# Editing a nanobody against the ribonuclease P protein component

Target, the ribonuclease P protein component: MALKKALRIKKKRDFDNIFSARKSTANKKFIVYEIPSQTTHFRAAVSVSKKIGNAVVRNRIKRLVRHALVPLSSELSQTDFVIICRQGVETLSFEEVQKNLAHVLKVSKIYKKV

Starting nanobody, numbered sequentially along its chain: QWQLVESGGGLVQAGGSLRLSCTASGFTVSSVSMGWYRQTAGNEREWVAFIFLEGLTFYADSVEGRFTISRDNAKNTVYLQMNSLKPEDTAVYYCAADDLRPGQRSERLYWGQGTPVTVSS

In silico complex, binder last:
Amino acid sequence: MALKKALRIKKKRDFDNIFSARKSTANKKFIVYEIPSQTTHFRAAVSVSKKIGNAVVRNRIKRLVRHALVPLSSELSQTDFVIICRQGVETLSFEEVQKNLAHVLKVSKIYKKV
Amino acid sequence: QWQLVESGGGLVQAGGSLRLSCTASGFTVSSVSMGWYRQTAGNEREWVAFIFLEGLTFYADSVEGRFTISRDNAKNTVYLQMNSLKPEDTAVYYCAADDLRPGQRSERLYWGQGTPVTVSS
Repeated sequence: MALKKALRIKKKRDFDNIFSARKSTANKKFIVYEIPSQTTHFRAAVSVSKKIGNAVVRNRIKRLVRHALVPLSSELSQTDFVIICRQGVETLSFEEVQKNLAHVLKVSKIYKKV
Repeated sequence: QWQLVESGGGLVQAGGSLRLSCTASGFTVSSVSMGWYRQTAGNEREWVAFIFLEGLTFYADSVEGRFTISRDNAKNTVYLQMNSLKPEDTAVYYCAADDLRPGQRSERLYWGQGTPVTVSS
């Protein structure tokens, strides 16, 4: 199941706002920048550096991360966040993406479930 | 131990260009996220541009297409190339470093002293 379009950050102004708030969290595979959302739900974007791979590789990583967000959706706070994929993310299985994503979102307090 | 030293500010006419430099010591600029912020009197610092350790860049709406952030790892330096300058770009420009550590939240940026930029009409 893919992440719904309404939950995706697309507007440049939204990215500007997130980076102006400057709350960040990292683990070995992800960096997350976040602000409180003006919506009643979370919104997310996924960014993958060209250093990680070609367009095919980067699009696969984006799909894996978006898929990993879907099962967490009901447990995420009303936050706009950008997920930056760090080097090494391209070597992960889906299960490893899920675990690392859940971990960084928990450290950021976006993922608040017990 | 972490230090950031900005340079390259000054007075320039509207439509002109200026290149700011931020040289780091105590850390490697490629190992952290780096950014430029600016501040006018009586206001909070506003974000201008950001470059991540993976080389991905982002810009505020007000500067997109006119400013370029870049990095020279050999000189341990981050640049802000400012073109098509406008009087509203007048501010003190600050370089910042975001020390992101695995398993932690970053709630603090490390700042340079600032370099003033004045754009006259």

All structures and binding effects here came from computation, not experiment.

## Glu54→Arg and Gly103→Thr

With Glu54→Arg and Gly103→Thr, the nanobody was predicted to bind far less avidly than the start, which remained the working design. Glu54 in CDR2 had formed a salt bridge with target Arg86, and Gly103 in CDR3 a backbone hydrogen bond with target Ala26. No reliable pose emerged; charge repulsion or a strained loop could have been responsible.

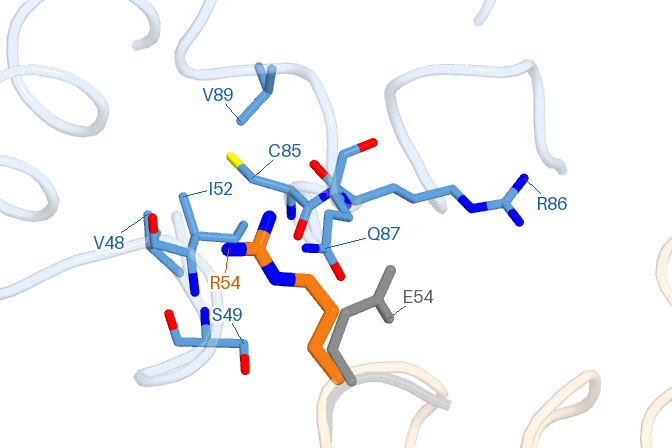
Glu54→Arg overlaid on the earlier pose near target Ser49 and Arg86, with the old side chain gray, the new one orange and target residues blue. These views use one predicted model apiece and draw its polar contacts as dashes; the text counts only contacts that most of the models share.

## Tyr59→Gln and Glu107→Tyr

Tyr59→Gln with Glu107→Tyr seemed to hurt predicted binding badly. The original residues had only grazed target Asp16 and Arg22, respectively, yet the mutant could not be placed with confidence. Such light contacts did not explain the loss.

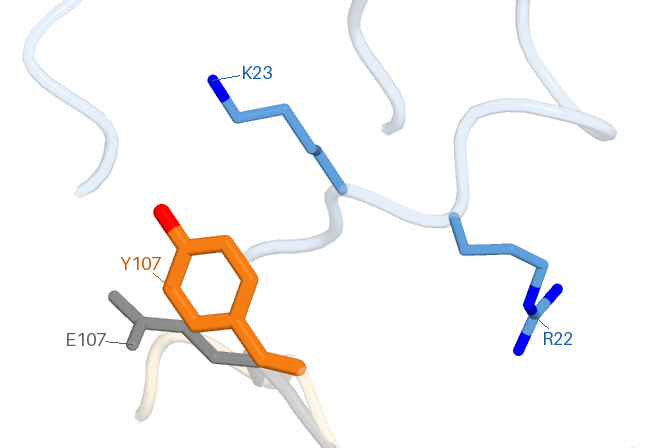
Glu107→Tyr beside target Arg22 and Lys23.

## Leu100→Phe and Arg105→Pro

For Leu100→Phe and Arg105→Pro, the computed verdict was strongly unfavorable. In CDR3, Leu100 had rested against target Ser24 and Ala26, while Arg105 had paired with target Glu34 and lain along Thr25, Val107 and Ser108. Proline offers neither that charge nor that reach, perhaps one reason no dependable pose remained.

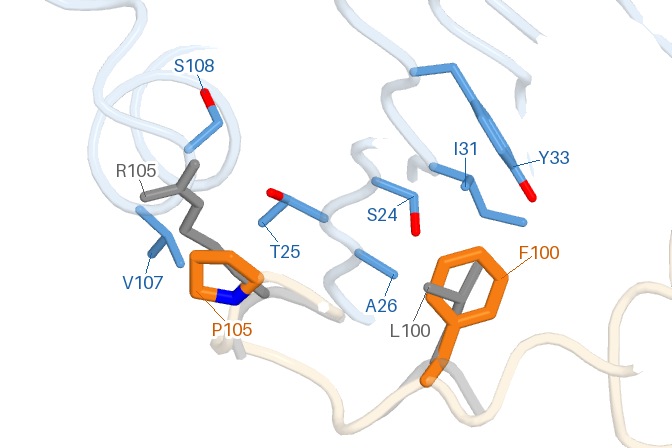
Arg105→Pro and Leu100→Phe near target Ser24, Ala26 and Val107.

## Phe52→Trp

Benchmarked against the working design, Phe52→Trp ranked lower for predicted binding. Phe52 in CDR2 had nestled among target Phe19, Tyr33 and Ile84. The mutant's pose was uncertain, but the larger indole ring may have overfilled this hydrophobic patch.

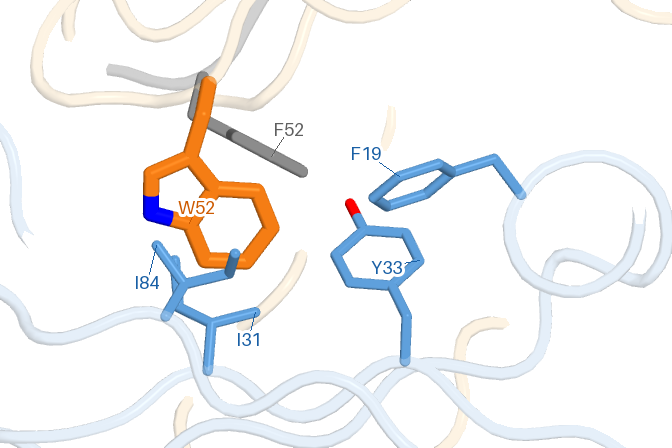
Phe52→Trp overlaid on the earlier pose, with target Phe19, Tyr33 and Ile84.

## Leu53→Trp and Leu100→Ile

The Leu53→Trp and Leu100→Ile mutant brought no real predicted gain or loss and was set aside. Trp53 leaned on target Ile31 and Arg86, which leucine had only brushed, and Ile100 added target Thr25 to its neighbors. More contact did not translate into a better design.

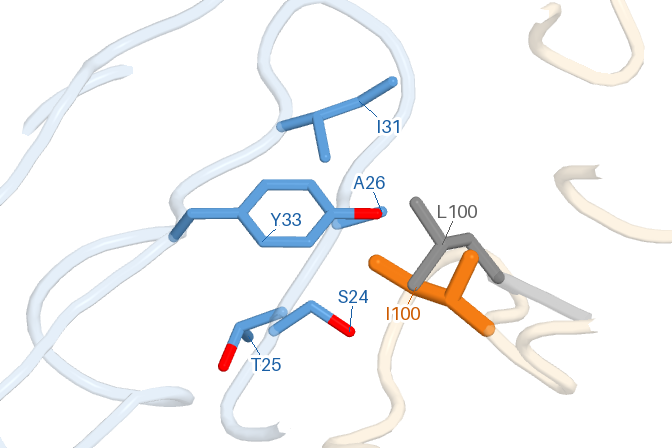
Leu100→Ile alongside target Ser24, Thr25 and Ala26.

## Phe50→Val and Phe58→Tyr

With Phe50→Val and Phe58→Tyr, the nanobody was expected to bind much as before, so neither was kept. The shorter Val50 lost touch with target Tyr33. Tyr58 stayed on target Phe19 and traded contact with Ile84 for a hydrogen bond to Ser47. These CDR2 changes may have been minor or may have canceled out.

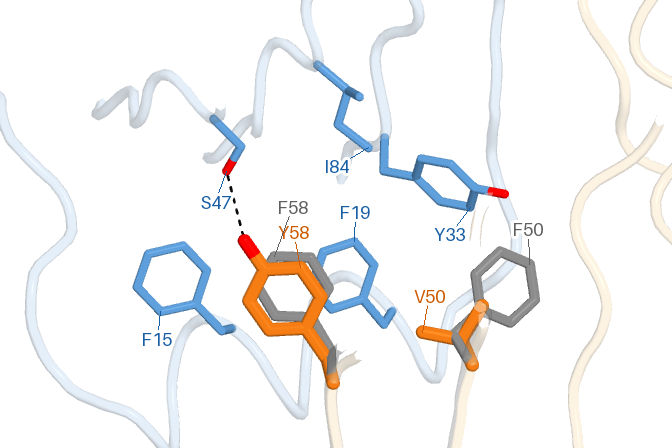
Phe58→Tyr and Phe50→Val near target Phe19, Tyr33 and Ser47.

## Leu100→Tyr and Leu109→Ser

Leu100→Tyr with Leu109→Ser appeared to damage modelled binding severely, leaving no trustworthy pose. Tyrosine may have crowded target Ser24 and Ala26, or serine may have been too small to replace Leu109 against target Arg22.

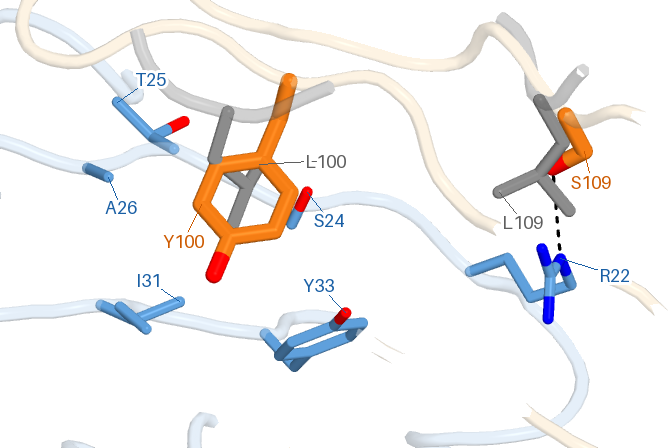
Leu100→Tyr and Leu109→Ser with target Arg22, Ser24 and Ala26.

## Tyr59→Val and Arg101→Ile

On Tyr59→Val and Arg101→Ile, the predicted verdict was strongly favorable, and this mutant became the working design. Both positions stayed peripheral, Val59 near target Lys12 and Asp16, and Ile101 near target Ala26. Elsewhere, binder Tyr37 and Leu56 settled against target Arg22 and Ser47, respectively, while binder Leu100 left target Ser24 and Ala26. Shedding a positive charge may have suited this basic target, but neither edit was tested alone.

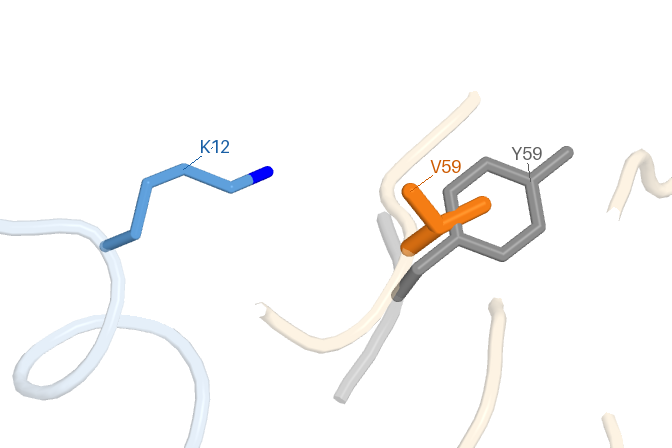
Tyr59→Val near target Lys12.

## Gly103→Tyr

Compared with the new working design, Gly103→Tyr ranked lower for computed binding. Tyrosine preserved the backbone bond to target Ala26 and added packing against target Asn27 and His103, so the contacts did not explain the decline. The loop may have depended on glycine's conformational freedom.

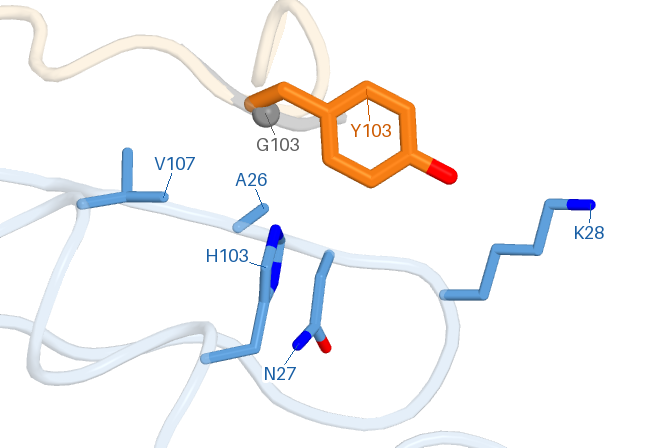
Gly103→Tyr among target Ala26, Asn27 and His103.

## Phe52→Val and Ser106→Gly

The Phe52→Val and Ser106→Gly mutant was one to drop, with far worse predicted binding. Val52 still met target Tyr33 and Ile84 but no longer reached Phe19, and binder Asp98 lost its hydrogen bond to that tyrosine. Gly106 retained the backbone bond to target Ser24. An underfilled patch or a looser CDR3 could have contributed.

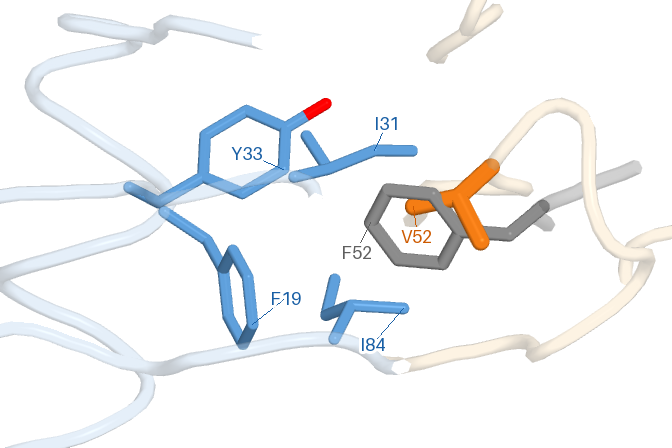
Phe52→Val facing target Phe19, Tyr33 and Ile84.

## Ser33→Met and Leu109→Gln

With Ser33→Met and Leu109→Gln, the nanobody was predicted to bind more avidly, and both edits were carried forward. Gln109 lay against target Arg22 as leucine had, but also hydrogen-bonded to its backbone. Binder Ala97 and Asp98 gained contacts with the same arginine, whereas Met33 in CDR1 only skimmed the target. A closer grip around this arginine plausibly helped, though either edit could have promoted it.

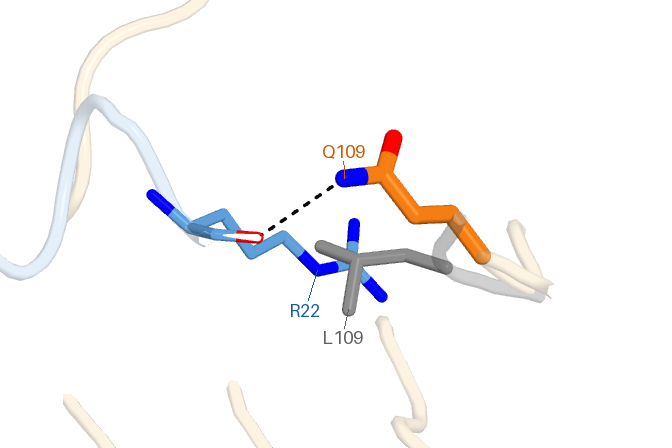
Leu109→Gln beside target Arg22.

## Glu54→Leu and Pro102→Ile

Glu54→Leu with Pro102→Ile seemed to weaken computed binding greatly. Leu54 kept the backbone bond to target Ser49 and found target Ile52 and Gln87, but gave up the salt bridge to Arg86. Ile102 sat against target Asn27 as proline had. The new packing probably could not replace an acid on this positively charged surface, although losing proline's rigidity may also have mattered.

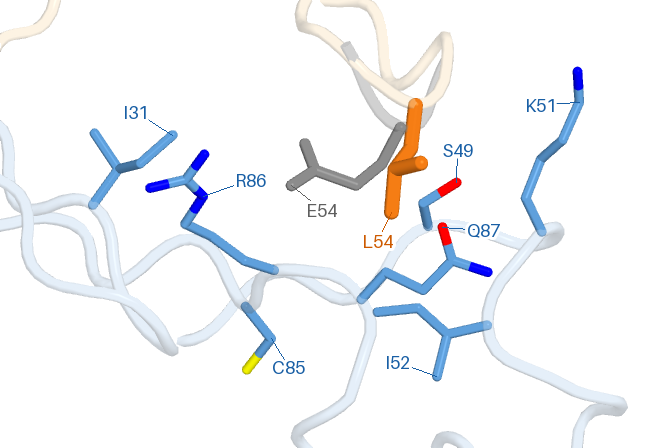
Glu54→Leu with target Ser49, Ile52, Arg86 and Gln87.

## Gln109→Leu

Set against the working design, Gln109→Leu ranked about equally for predicted binding, and glutamine stayed. Leucine still touched target Arg22, but the hydrogen bond to its backbone disappeared, as did its salt bridge with binder Asp98. New bonds to target Lys12 and Ser24 may have compensated. This reversal suggested that Met33, despite its faint contacts, had supplied much of the earlier gain.

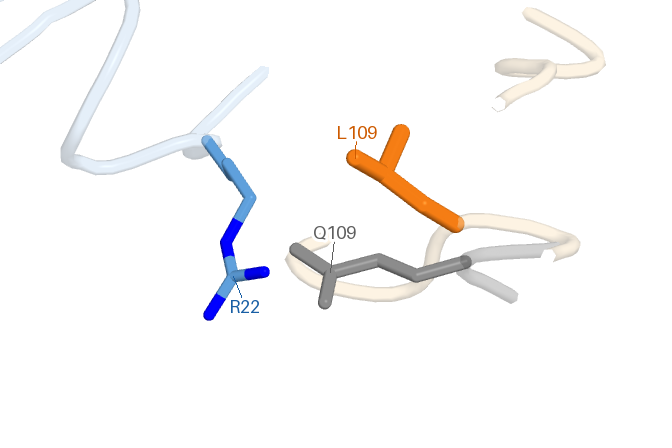
Gln109→Leu next to target Arg22.

## Leu53→Pro

The Leu53→Pro mutant was a keeper, predicted to bind better, and became the working design. Leucine had hardly reached target Arg86, and proline made no lasting contact. In CDR3, however, Leu100 gained a backbone hydrogen bond to target Arg86, and Pro102 met target Lys28. The benefit was presumably indirect, perhaps from stiffening CDR2 or making room for CDR3.

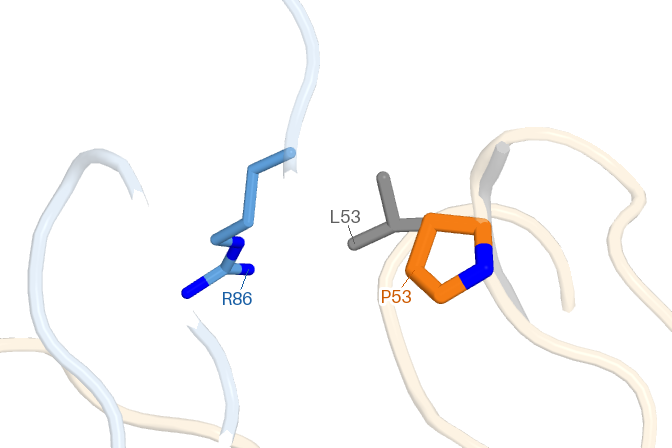
Leu53→Pro near target Arg86.

## Phe50→Ile and Tyr110→Gly

With Phe50→Ile and Tyr110→Gly, modelled binding was essentially unchanged, and neither edit was adopted. Ile50 held target Phe19 but released Tyr33, which binder Met33 then covered. Gly110 maintained the hydrogen bond to target Arg22, a backbone interaction that needed no side chain.

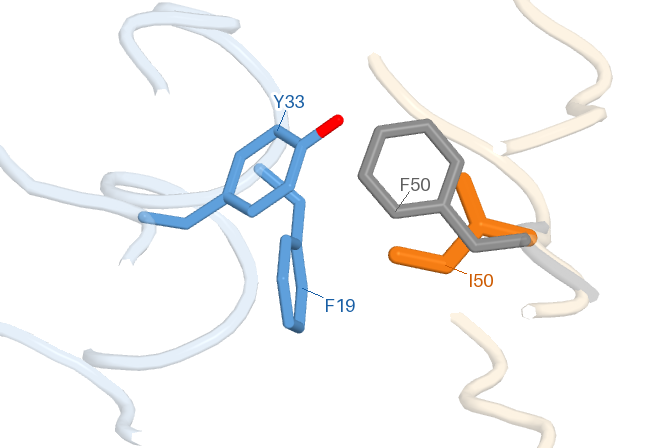
Phe50→Ile with target Phe19 and Tyr33.

## Phe50→Met and Arg105→Phe

Phe50→Met with Arg105→Phe looked very harmful to predicted binding and gave no convincing pose. Phe50 had contacted target Phe19 and Tyr33, but other mutants had tolerated its replacement. Suspicion therefore fell more on Phe105, which could not form a salt bridge with target Glu34.

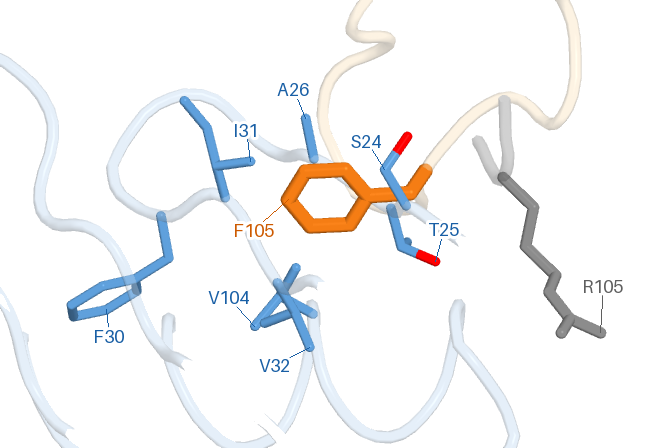
Arg105→Phe overlaid on the earlier pose near target Ser24, Thr25 and Ala26.

## Asp98→Ser and Arg105→Ser

For Asp98→Ser and Arg105→Ser, the modelled verdict was heavily unfavorable. Asp98 had bonded to target Arg22 and Tyr33, and Arg105 to target Glu34. Short, neutral serines could sustain neither salt bridge, a likely reason the mutant found no well-defined pose.

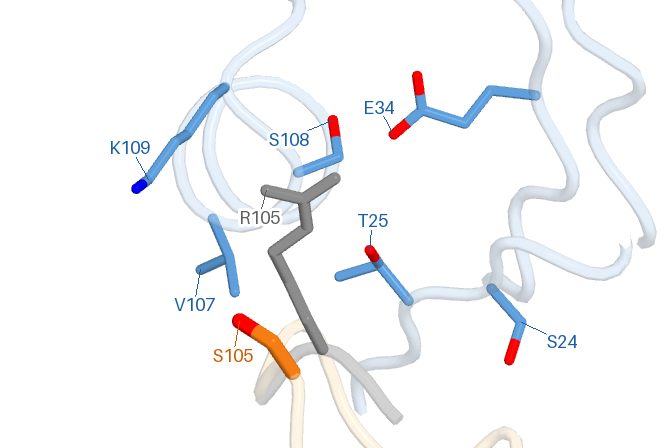
Arg105→Ser near target Thr25, Glu34 and Val107.

## Phe50→Thr and Pro102→Asp

Relative to the working design, Phe50→Thr with Pro102→Asp ranked lower for predicted binding. Asp102 gained a salt bridge and a hydrogen bond with target Lys28, but Thr50 abandoned target Phe19 and Tyr33, and binder Tyr37 and Asp98 lost their hydrogen bonds to those residues. A polar side chain in this hydrophobic patch may have cost more than the new charge pair returned.

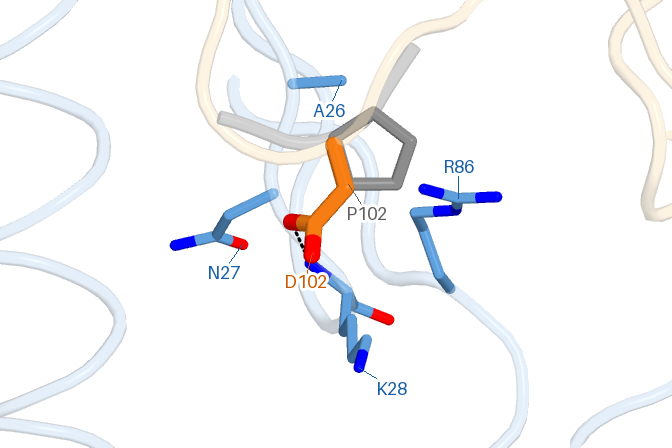
Pro102→Asp beside target Asn27 and Lys28.

## Gly55→Val

The Gly55→Val mutant was dropped for weaker predicted binding. Glycine had lightly touched target Ser49, and valine merely brushed target Lys51 as well. The contacts offered no explanation, though a branched residue may have strained the CDR2 turn.

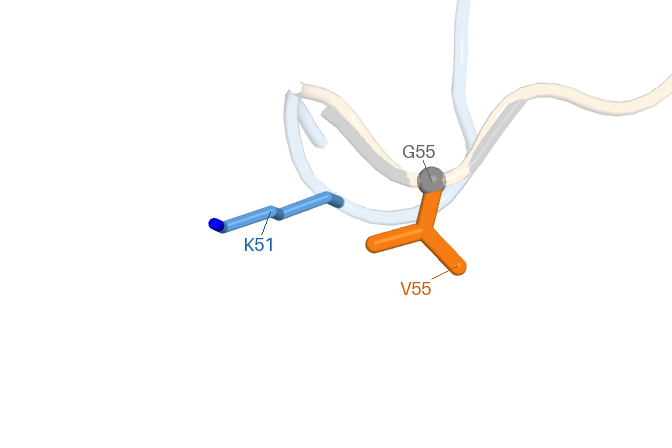
Gly55→Val near target Lys51.

## The final design and what the target wants

The best design carried Ser33→Met, Leu53→Pro, Tyr59→Val, Arg101→Ile and Leu109→Gln, and ranked far above the start for predicted binding, with a confidently modelled interface.

Final nanobody: QWQLVESGGGLVQAGGSLRLSCTASGFTVSSVMMGWYRQTAGNEREWVAFIFPEGLTFVADSVEGRFTISRDNAKNTVYLQMNSLKPEDTAVYYCAADDLIPGQRSERQYWGQGTPVTVSS

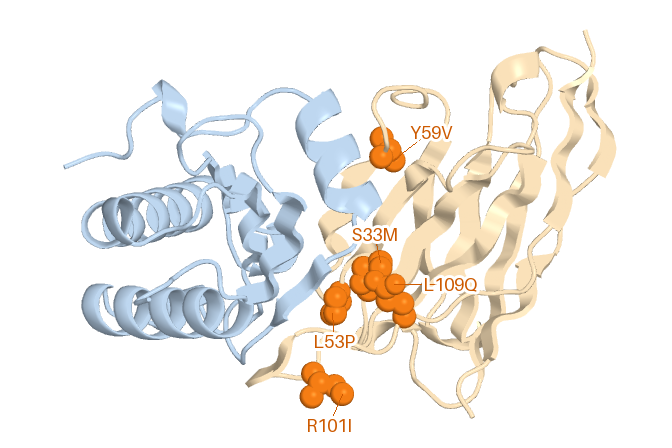
The final complex, with the target pale blue, the nanobody pale orange and side chains that differ from the start as orange spheres.

The predictions favored hydrophobic cover over target Phe15, Phe19, Ile31, Tyr33 and Ile84, supplied by binder Trp47, Phe50, Phe52 and Phe58. Position 52 did best with phenylalanine, whereas position 50 accepted valine or isoleucine in paired edits.

Around that core, they favored complementary charges: binder Glu54 near target Arg86, Glu64 with target Lys12, Asp98 with target Arg22, and Arg105 with target Glu34. Binder Gly103, Gln104 and Ser106 added backbone bonds along the target strand bearing Ser24 and Ala26.

The predictions disfavored mutants that removed the charges at binder positions 54, 98 or 105, or put an aromatic ring at 100, although all of these carried a second edit. Enlarging binder Phe52, Gly55 or Gly103 was unfavorable on its own. The computed gains came mainly from the rim of the interface, with the aromatic core and charged anchors left in place.